# A nanobody against a nuclear transport factor 2 family protein

The target was a nuclear transport factor 2 family protein from Burkholderiales.

Target sequence: MSEISTKGRELYAALNSGDADALARLLRDDFSGCLSPGLPRGLGKTYGGLNAMMGEAWAVVDQLFDLDVEVDQLFEAGDMLIARGMYHGTAKQSGKAFRAAFAHFWHYDGTQFSQLQQITDTGLWRDAIE

Starting nanobody, numbered sequentially along the chain: QVQLAESGGGLVQAGGSLRLSCAASGRTSSIVAMGWFRQAPGKERDFVAGIRFVSGSIYYADSVKGRFTITRDNYKNTLYLQMDSLKPEDTAVYYCKGKVMAPDGINARSVWGQGTLVTVSS

The predicted pose of the binder on its target:
């Protein structure tokens, strides 16, 4: 198994377990996270820096949703790791469940991940929270 | 495999209190989060409260904040829900949920208990 795939598997284990220390080890301090435009509550934007991604994006998502990230396939393209899978979520306020497909595009610098682009069906997220 | 067993439900007057327990058994070291959900007849299963095991972060639904307290006994592998100032609207079957890391080491799955009925009379 390649280095990028090994680190990618650790990354998803950390995301699903909520291991912030592991995430901080795997992601650059200047990490850039781009969440899909149209995600509810203004979440669909670019976050510059690991602290912003952790505190303004992932922490807020976790506050609003009980969310499992299911990866069904990992692909490598040079310094990019692409994950395909399914979000399994429940909006905490409404109780509505949803299943939204995703693709995650991660850039890897040989040591840490530097960038995420998330693509998902934002309508399903919006319908669940409202 | 992880198994969850809820207890502590019952009939209580409005304004009263109950404490629910959820005992986890089996591969309990694979559990990374636990929480409580509830389902009233004809409704979706609503989130009530949850704990992330690694971070210790605790979350409550707005409808129960200040009235319910979630706690965990790591030694007993047991999750508790202290429910105070109960209202008729809190009447539901309460389910314990565990988020369990799958053997593939990257994905997680939900496991559910069978539920315990809480009835709050006016």
């Amino acid at each position: 198994m390649s280095e990028i795939s090994t680190k990618g598997r650790e990354l998803y284990a950390a995301l699903n377990s909520g291991d912030a220390d592991a995430l901080a080890r795997l992601l650059r301090d200047d990490f850039s996270g781009c969440l899909s435009p149209g995600l509810p509550r203004g979440l669909g934007k670019t976050y510059g820096g690991l602290n912003a991604m952790m505190g303004e994006a992932w922490a807020v998502v976790d506050q609003l949703f009980d969310l499992d990230v299911e990866v069904d396939q990992l692909f490598e393209a040079g310094d990019m790791l692409i994950a395909r899978g399914m979000y399994h979520g429940t909006a905490k306020q409404s109780g509505k469940a949803f299943r939204a497909a995703f693709a995650h595009f991660w850039h890897y610098d040989g040591t840490q991940f530097s960038q995420l682009q998330q693509i998902t069906d934002t309508g399903l997220w919006r319908d669940a929270i409202e | 495999q992880v198994q969850l067993a809820e207890s502590g439900g019952g009939l209580v007057q409005a304004g009263g209190s109950l404490r629910l327990s959820c005992a986890a058994s089996g591969r309990t070291s694979s559990i990374v989060a636990m929480g409580w959900f509830r389902q009233a007849p004809g409704k979706e299963r609503d989130f009530v409260a949850g704990i992330r095991f690694v971070s210790g972060s605790i979350y409550y639904a707005d409808s129960v904040k200040g009235r319910f307290t979630i706690t965990r006994d790591n030694y007993k592998n047991t999750l508790y829900l202290q429910m105070d100032s109960l209202k008729p609207e809190d009447t539901a079957v309460y389910y314990c949920k565990g988020k369990v890391m799958a053997p593939d080491g990257i994905n997680a799955r939900s496991v559910w208990g069978q539920g315990t009925l809480v009835t709050v009379s006016s």

All structures and binding outcomes here were computed predictions, and none was measured.

## CDR2 and the end of CDR3

Round 1 made the replacements Arg52Trp in CDR2 and Ser110His in CDR3, and the predicted verdict was an improved binder. Arg52 had formed a salt bridge with target Asp62. Trp52 hydrogen-bonded there instead and spread its ring over target Asn16, Ser17 and Gly18. His110 kept the serine's hydrogen bond to target Asp68 and added packing. Broader contact without loss of polar partners probably helped, and this became the working design.

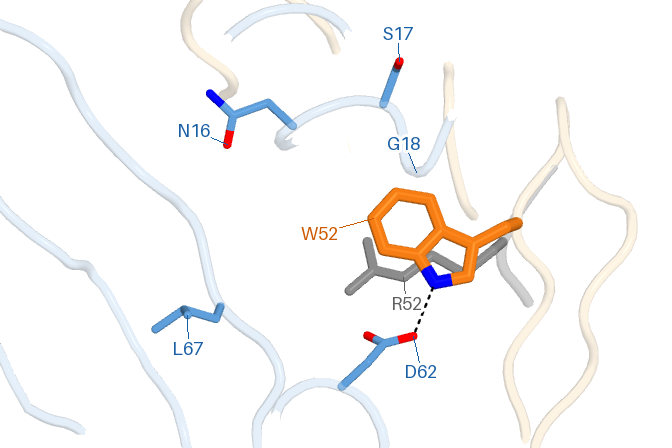
Arg52Trp near target Asn16, Ser17, Gly18 and Asp62, with the old side chain gray, the new one orange and target residues blue. Only one of the repeated predictions is pictured each time, with dashes for its possible hydrogen bonds; only those that persist from model to model count as bonds in the text.

Following Trp52Arg, Ala102Leu and His110Ser in round 2, the complex was predicted to be less stable. The two reversions restored the salt bridge to target Asp62 but gave up the packing of both rings, which likely explained the loss. CDR3 position 102 made no lasting contact with either side chain. The working design stayed.

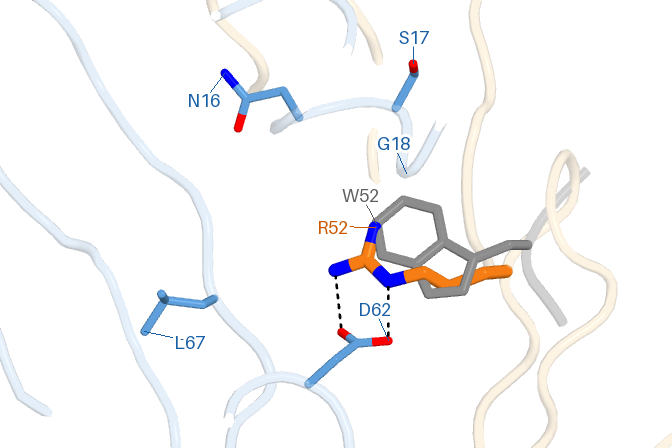
Trp52Arg beside target Asn16, Ser17, Gly18 and Asp62.

## Along the target's helices

Round 3 tried Ser55Arg, Ile106Leu and His110Tyr: a much worse binder, by prediction. Arg55 in CDR2 gained a salt bridge to target Asp62, and Leu106 in CDR3 reached beyond target Arg9 to Tyr12 and Val71. Tyr110, however, lost the hydrogen bond to target Asp68. That may have mattered, but the contacts hardly explained so large a drop.

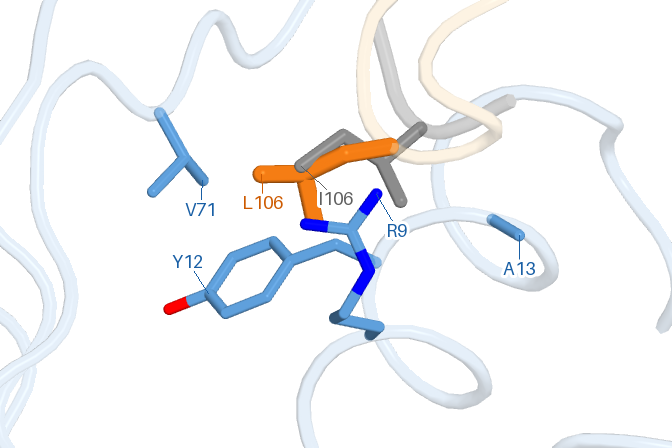
Ile106Leu among target Arg9, Tyr12, Ala13 and Val71.

With Val32Pro, Tyr59His and Asp104Tyr in round 4, the modelled grip on the target loosened greatly, and the nanobody could not be placed reliably. Val32 in CDR1 had rested on target Ser17, Tyr59 in CDR2 had lain against target Asp62 and Gln63, and the backbone of Asp104 in CDR3 had hydrogen-bonded to target Arg9. Any of these could have been disturbed.

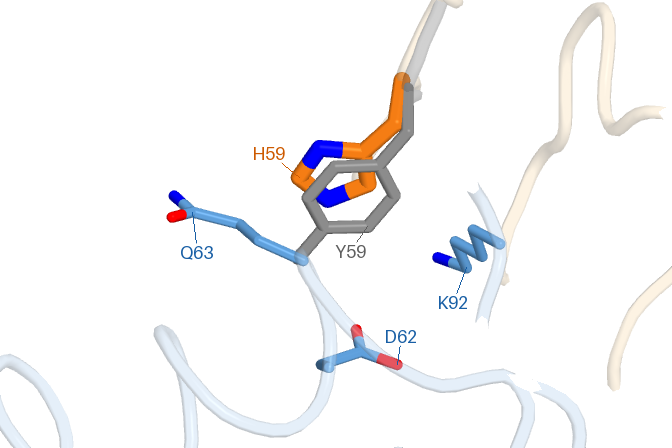
Tyr59His laid onto the earlier design's pose, near target Asp62, Gln63 and Lys92.

After Ile106Phe and Ala108Lys in round 5, predicted binding deteriorated. Phe106 covered more of the target, including Tyr12, Ala13 and Val71, and Lys108 gained a salt bridge to target Asp68 and a hydrogen bond to the Asn16 backbone. Meanwhile the nanobody's Lys99 and Met101 both let go of Asn16, so the larger side chains may have displaced their CDR3 neighbors.

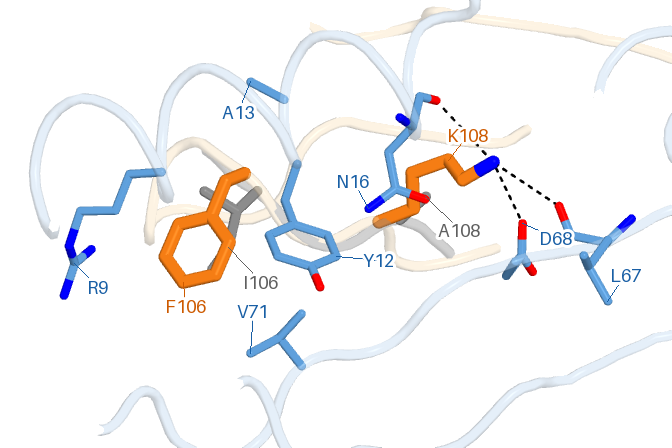
Ile106Phe and Ala108Lys with target Arg9, Tyr12, Asn16, Asp68 and Val71.

## The acidic strand and the Asp19 loop

Round 6 combined Lys97Ser and Asp104Ile in CDR3, and the computed verdict was a severely impaired binder. No trustworthy complex emerged. Serine could not replace Lys97's salt bridge to Asp66 on the target's strand, and isoleucine at 104 may have altered the loop's shape.

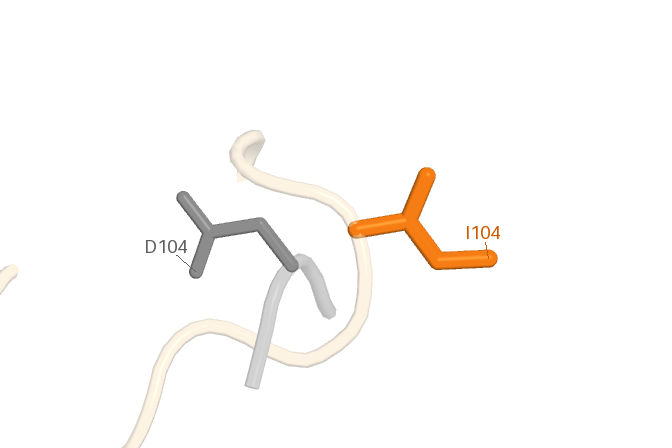
Asp104Ile laid onto the earlier design's pose, with no target residue close enough to draw.

Following Trp52Met, Lys99Arg and Ala108Ser in round 7, the modelled complex was far less stable. Met52 only grazed target Ser17 and Gly18 and lost the hydrogen bond to Asp62. Arg99 bridged target Asp66 and Asp68 but left Asn16, while Ser108 hydrogen-bonded to Asp68. The new polar contacts apparently did not repay what was lost around Asn16 and Asp62.

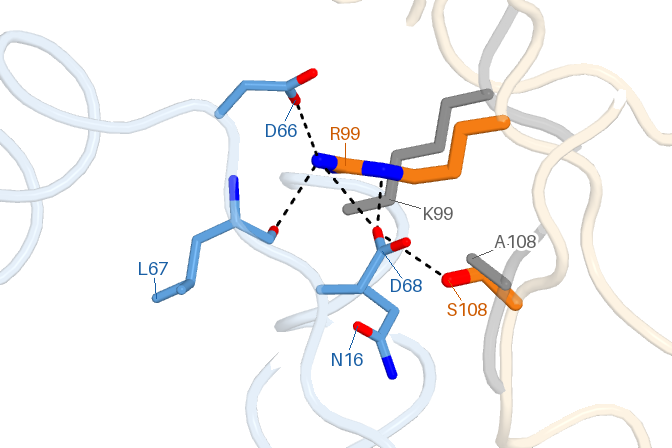
Lys99Arg and Ala108Ser facing target Asn16, Asp66, Leu67 and Asp68.

Round 8 brought Val54Lys and Ala108Val: a better predicted binder. In CDR2, Val54 had merely leaned on Asp19 in a target loop, whereas lysine added a salt bridge. Val108 settled against target Asn16 and Asp68, which alanine had scarcely reached. The nanobody's Lys99 traded Asn16 for Asp66, and its Tyr59 lost a hydrogen bond to target Asp62. Matched charge and a snugger fit plausibly outweighed those losses, and this became the working design.

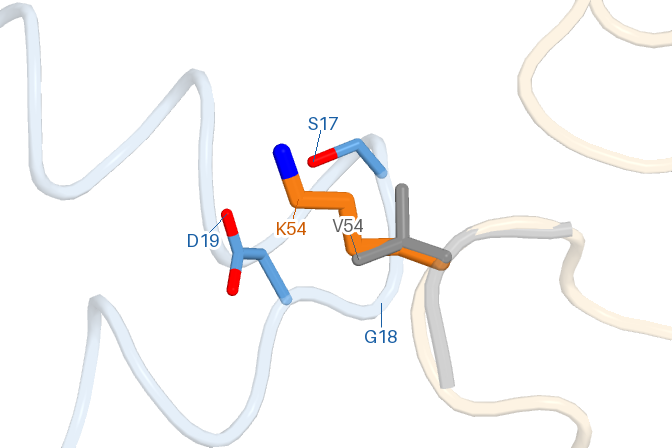
Val54Lys next to target Ser17, Gly18 and Asp19.

With Ser55Leu, Asn107Tyr and His110Ile in round 9, the predicted grip loosened sharply, leaving the binding position uncertain. Asn107 in CDR3 had lain against target Glu70 and hydrogen-bonded to the Val71 backbone, a geometry tyrosine would struggle to copy. Isoleucine could not supply His110's hydrogen bond to target Asp68, and leucine added bulk near target Gly18.

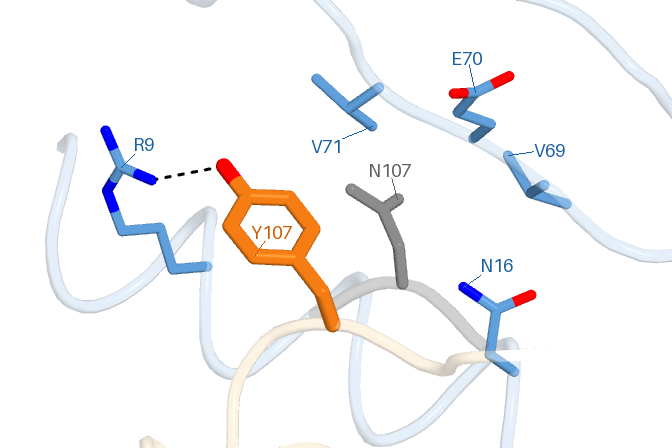
Asn107Tyr near target Asn16, Val69, Glu70 and Val71.

After Lys99Ser and Asp104Ser in round 10, computed binding deteriorated badly, again without a dependable placement. Lys99 had bridged target Asp66 and Asp68 and hydrogen-bonded to the Leu67 backbone, a role for which serine lacked both reach and charge. Asp104 had no persistent contact in this working design, though it may have supported the loop.

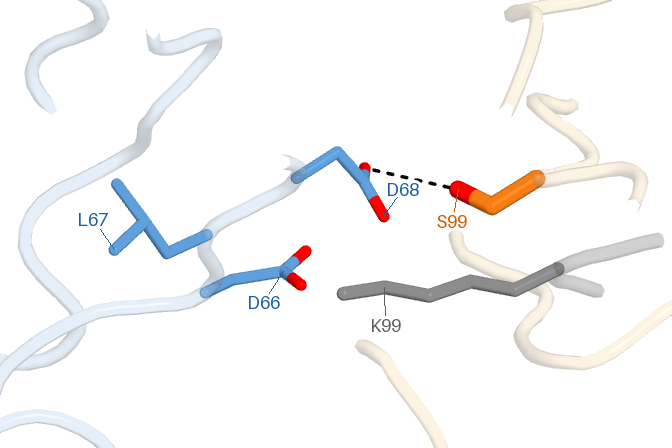
Lys99Ser opposite target Asp66, Leu67 and Asp68.

## Around target Gly18 and Asp62

Round 11 introduced Trp52Asn and Tyr59Asn, and the predicted verdict was a strongly impaired binder. Asn52 exchanged the tryptophan's contacts for a hydrogen bond to the backbone of target Ser17. Asn59 only brushed target Asp62 and Lys92, where tyrosine had covered Asp62 and Gln63. Removing both rings probably left this side poorly filled.

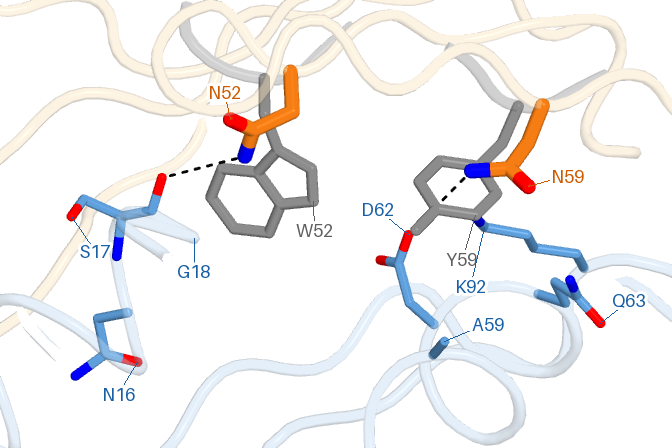
Trp52Asn and Tyr59Asn near target Ser17, Gly18, Asp62 and Gln63.

Following Trp52Gln and Lys97Arg in round 12, the complex was predicted to be about equally stable. Gln52 kept only the contact with target Gly18, and Arg97 preserved the salt bridge to target Asp66. Either the tryptophan was more dispensable than its contacts suggested, or the arginine compensated. The round 8 variant remained the working design.

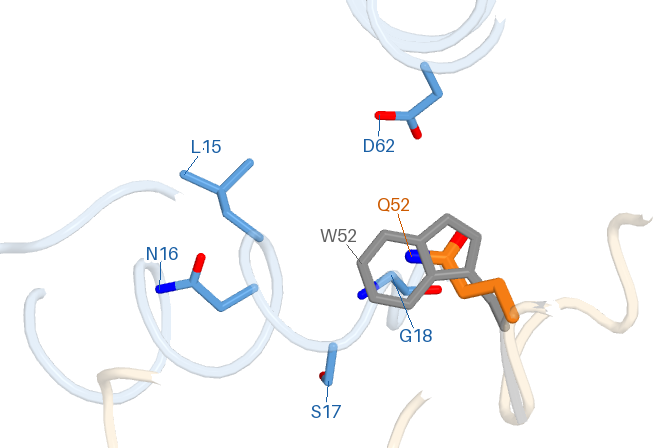
Trp52Gln beside target Asn16, Ser17, Gly18 and Asp62.

Round 13 tested Ser55Arg and Gly105Tyr: a far worse binder in the model. Arg55 pressed against target Gly18 and again bridged to Asp62, while Tyr105 in CDR3 only skimmed target Arg9 and Ala13. These contacts did not account for the drop, although replacing a flexible glycine could have strained the loop.

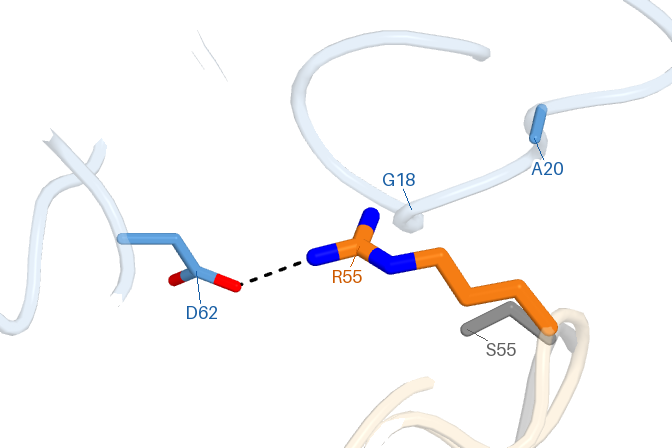
Ser55Arg with target Gly18, Ala20 and Asp62.

With Ser55Tyr and Ile106Arg in round 14, the modelled grip loosened greatly, and no reliable arrangement was found. Ile106 had nestled against target Arg9 and Tyr12, so arginine would have brought like charges together. Tyrosine also put a large ring where Ser55 had only lightly met target Gly18.

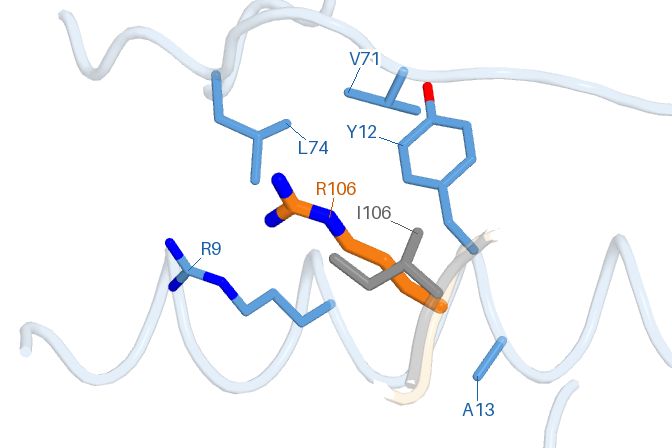
Ile106Arg among target Arg9, Tyr12, Ala13 and Val71.

## Opposite target Asp66

After Lys97Tyr and Met101Leu in round 15, predicted binding deteriorated. Tyr97 touched and hydrogen-bonded to target Asp66 but could not pair with its charge, which was the likelier cost. Leu101 also lost the methionine's faint contact with target Ala13 and Ser17.

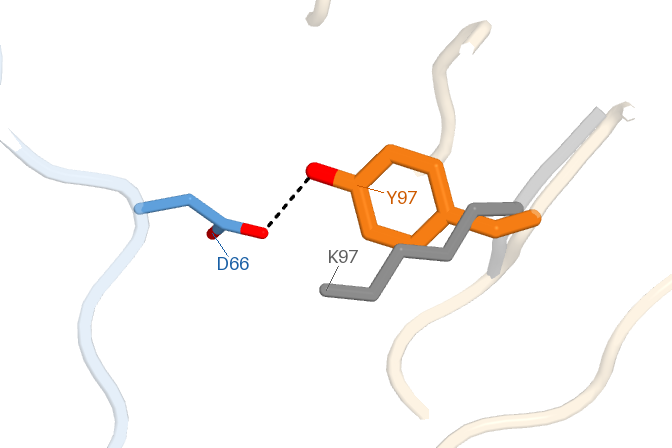
Lys97Tyr facing target Asp66.

Round 16 combined Ala33Gly, Lys97Arg and Ala102Leu, and the computed verdict was an improved binder. Arg97 kept the salt bridge to target Asp66, while position 33 in CDR1 and position 102 had no lasting contact before or after. The contacts left the gain unexplained, though salt-bridge geometry or loop shape may have changed. All three replacements entered the working design.

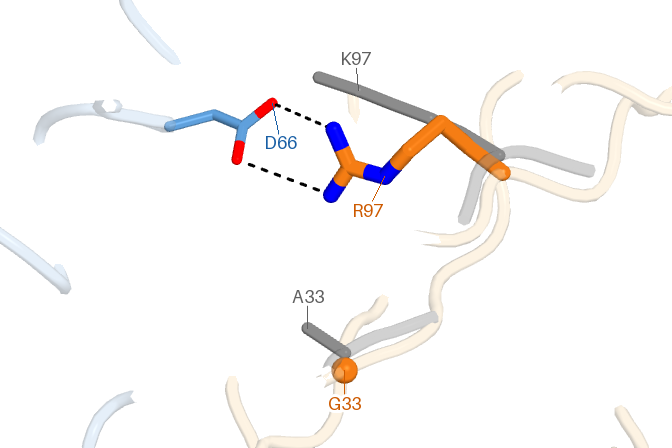
Lys97Arg and Ala33Gly, shown with target Asp66.

Following Tyr59Phe, Arg97Trp and Val108Thr in round 17, the modelled complex was less stable. Phe59 kept the tyrosine's packing against target Asp62 and Gln63, and Thr108 swapped packing on target Asp68 for a hydrogen bond. Trp97 scarcely reached target Asp66, and the missing salt bridge was the most plausible cause.

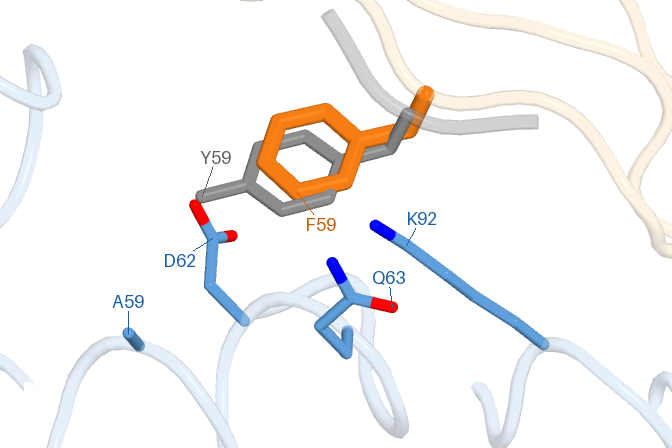
Tyr59Phe near target Ala59, Asp62, Gln63 and Lys92.

## The interface as a whole

The best design was the round 16 variant, carrying Ala33Gly, Arg52Trp, Val54Lys, Lys97Arg, Ala102Leu, Ala108Val and Ser110His. It was predicted to bind far better than the starting nanobody, with a confidently modelled interface.

Final sequence: QVQLAESGGGLVQAGGSLRLSCAASGRTSSIVGMGWFRQAPGKERDFVAGIWFKSGSIYYADSVKGRFTITRDNYKNTLYLQMDSLKPEDTAVYYCRGKVMLPDGINVRHVWGQGTLVTVSS

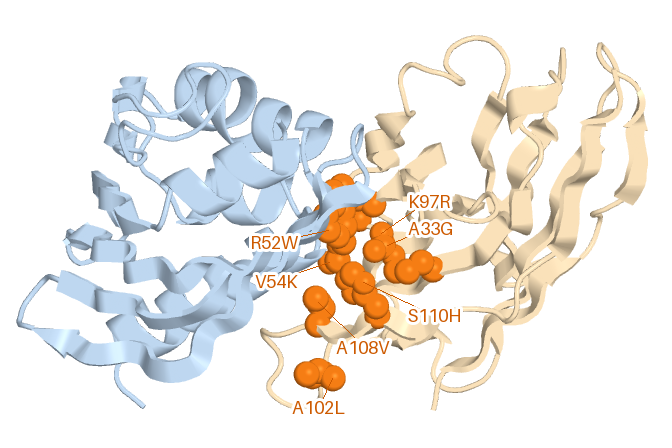
The final complex, with the target pale blue, the nanobody pale orange and side chains that differ from the start as orange spheres.

Because replacements always came in groups, the preferences at single positions were inferences. The predictions favored positive charge facing the target's aspartates: arginine or lysine at 97 for Asp66, Lys99 for Asp66 and Asp68, and Lys54 for Asp19. Beside target Asp68, they favored a compact valine at 108 and a histidine at 110 that both packed and hydrogen-bonded.

Around target Asn16, Ser17, Gly18, Asp62 and Gln63, they favored aromatic rings at nanobody positions 52 and 59, although Gln52 was tolerated alongside Arg97. They also favored keeping Ile106 against target Arg9 and Asn107 on the backbone of target Val71.

The changes to avoid, by these predictions, were removing the charge at 97 or 99, enlarging Ser55, and replacing Asp104, Gly105 or Ile106. Every variant that did so fared worse in the model, even when it gained a salt bridge or covered more of the target.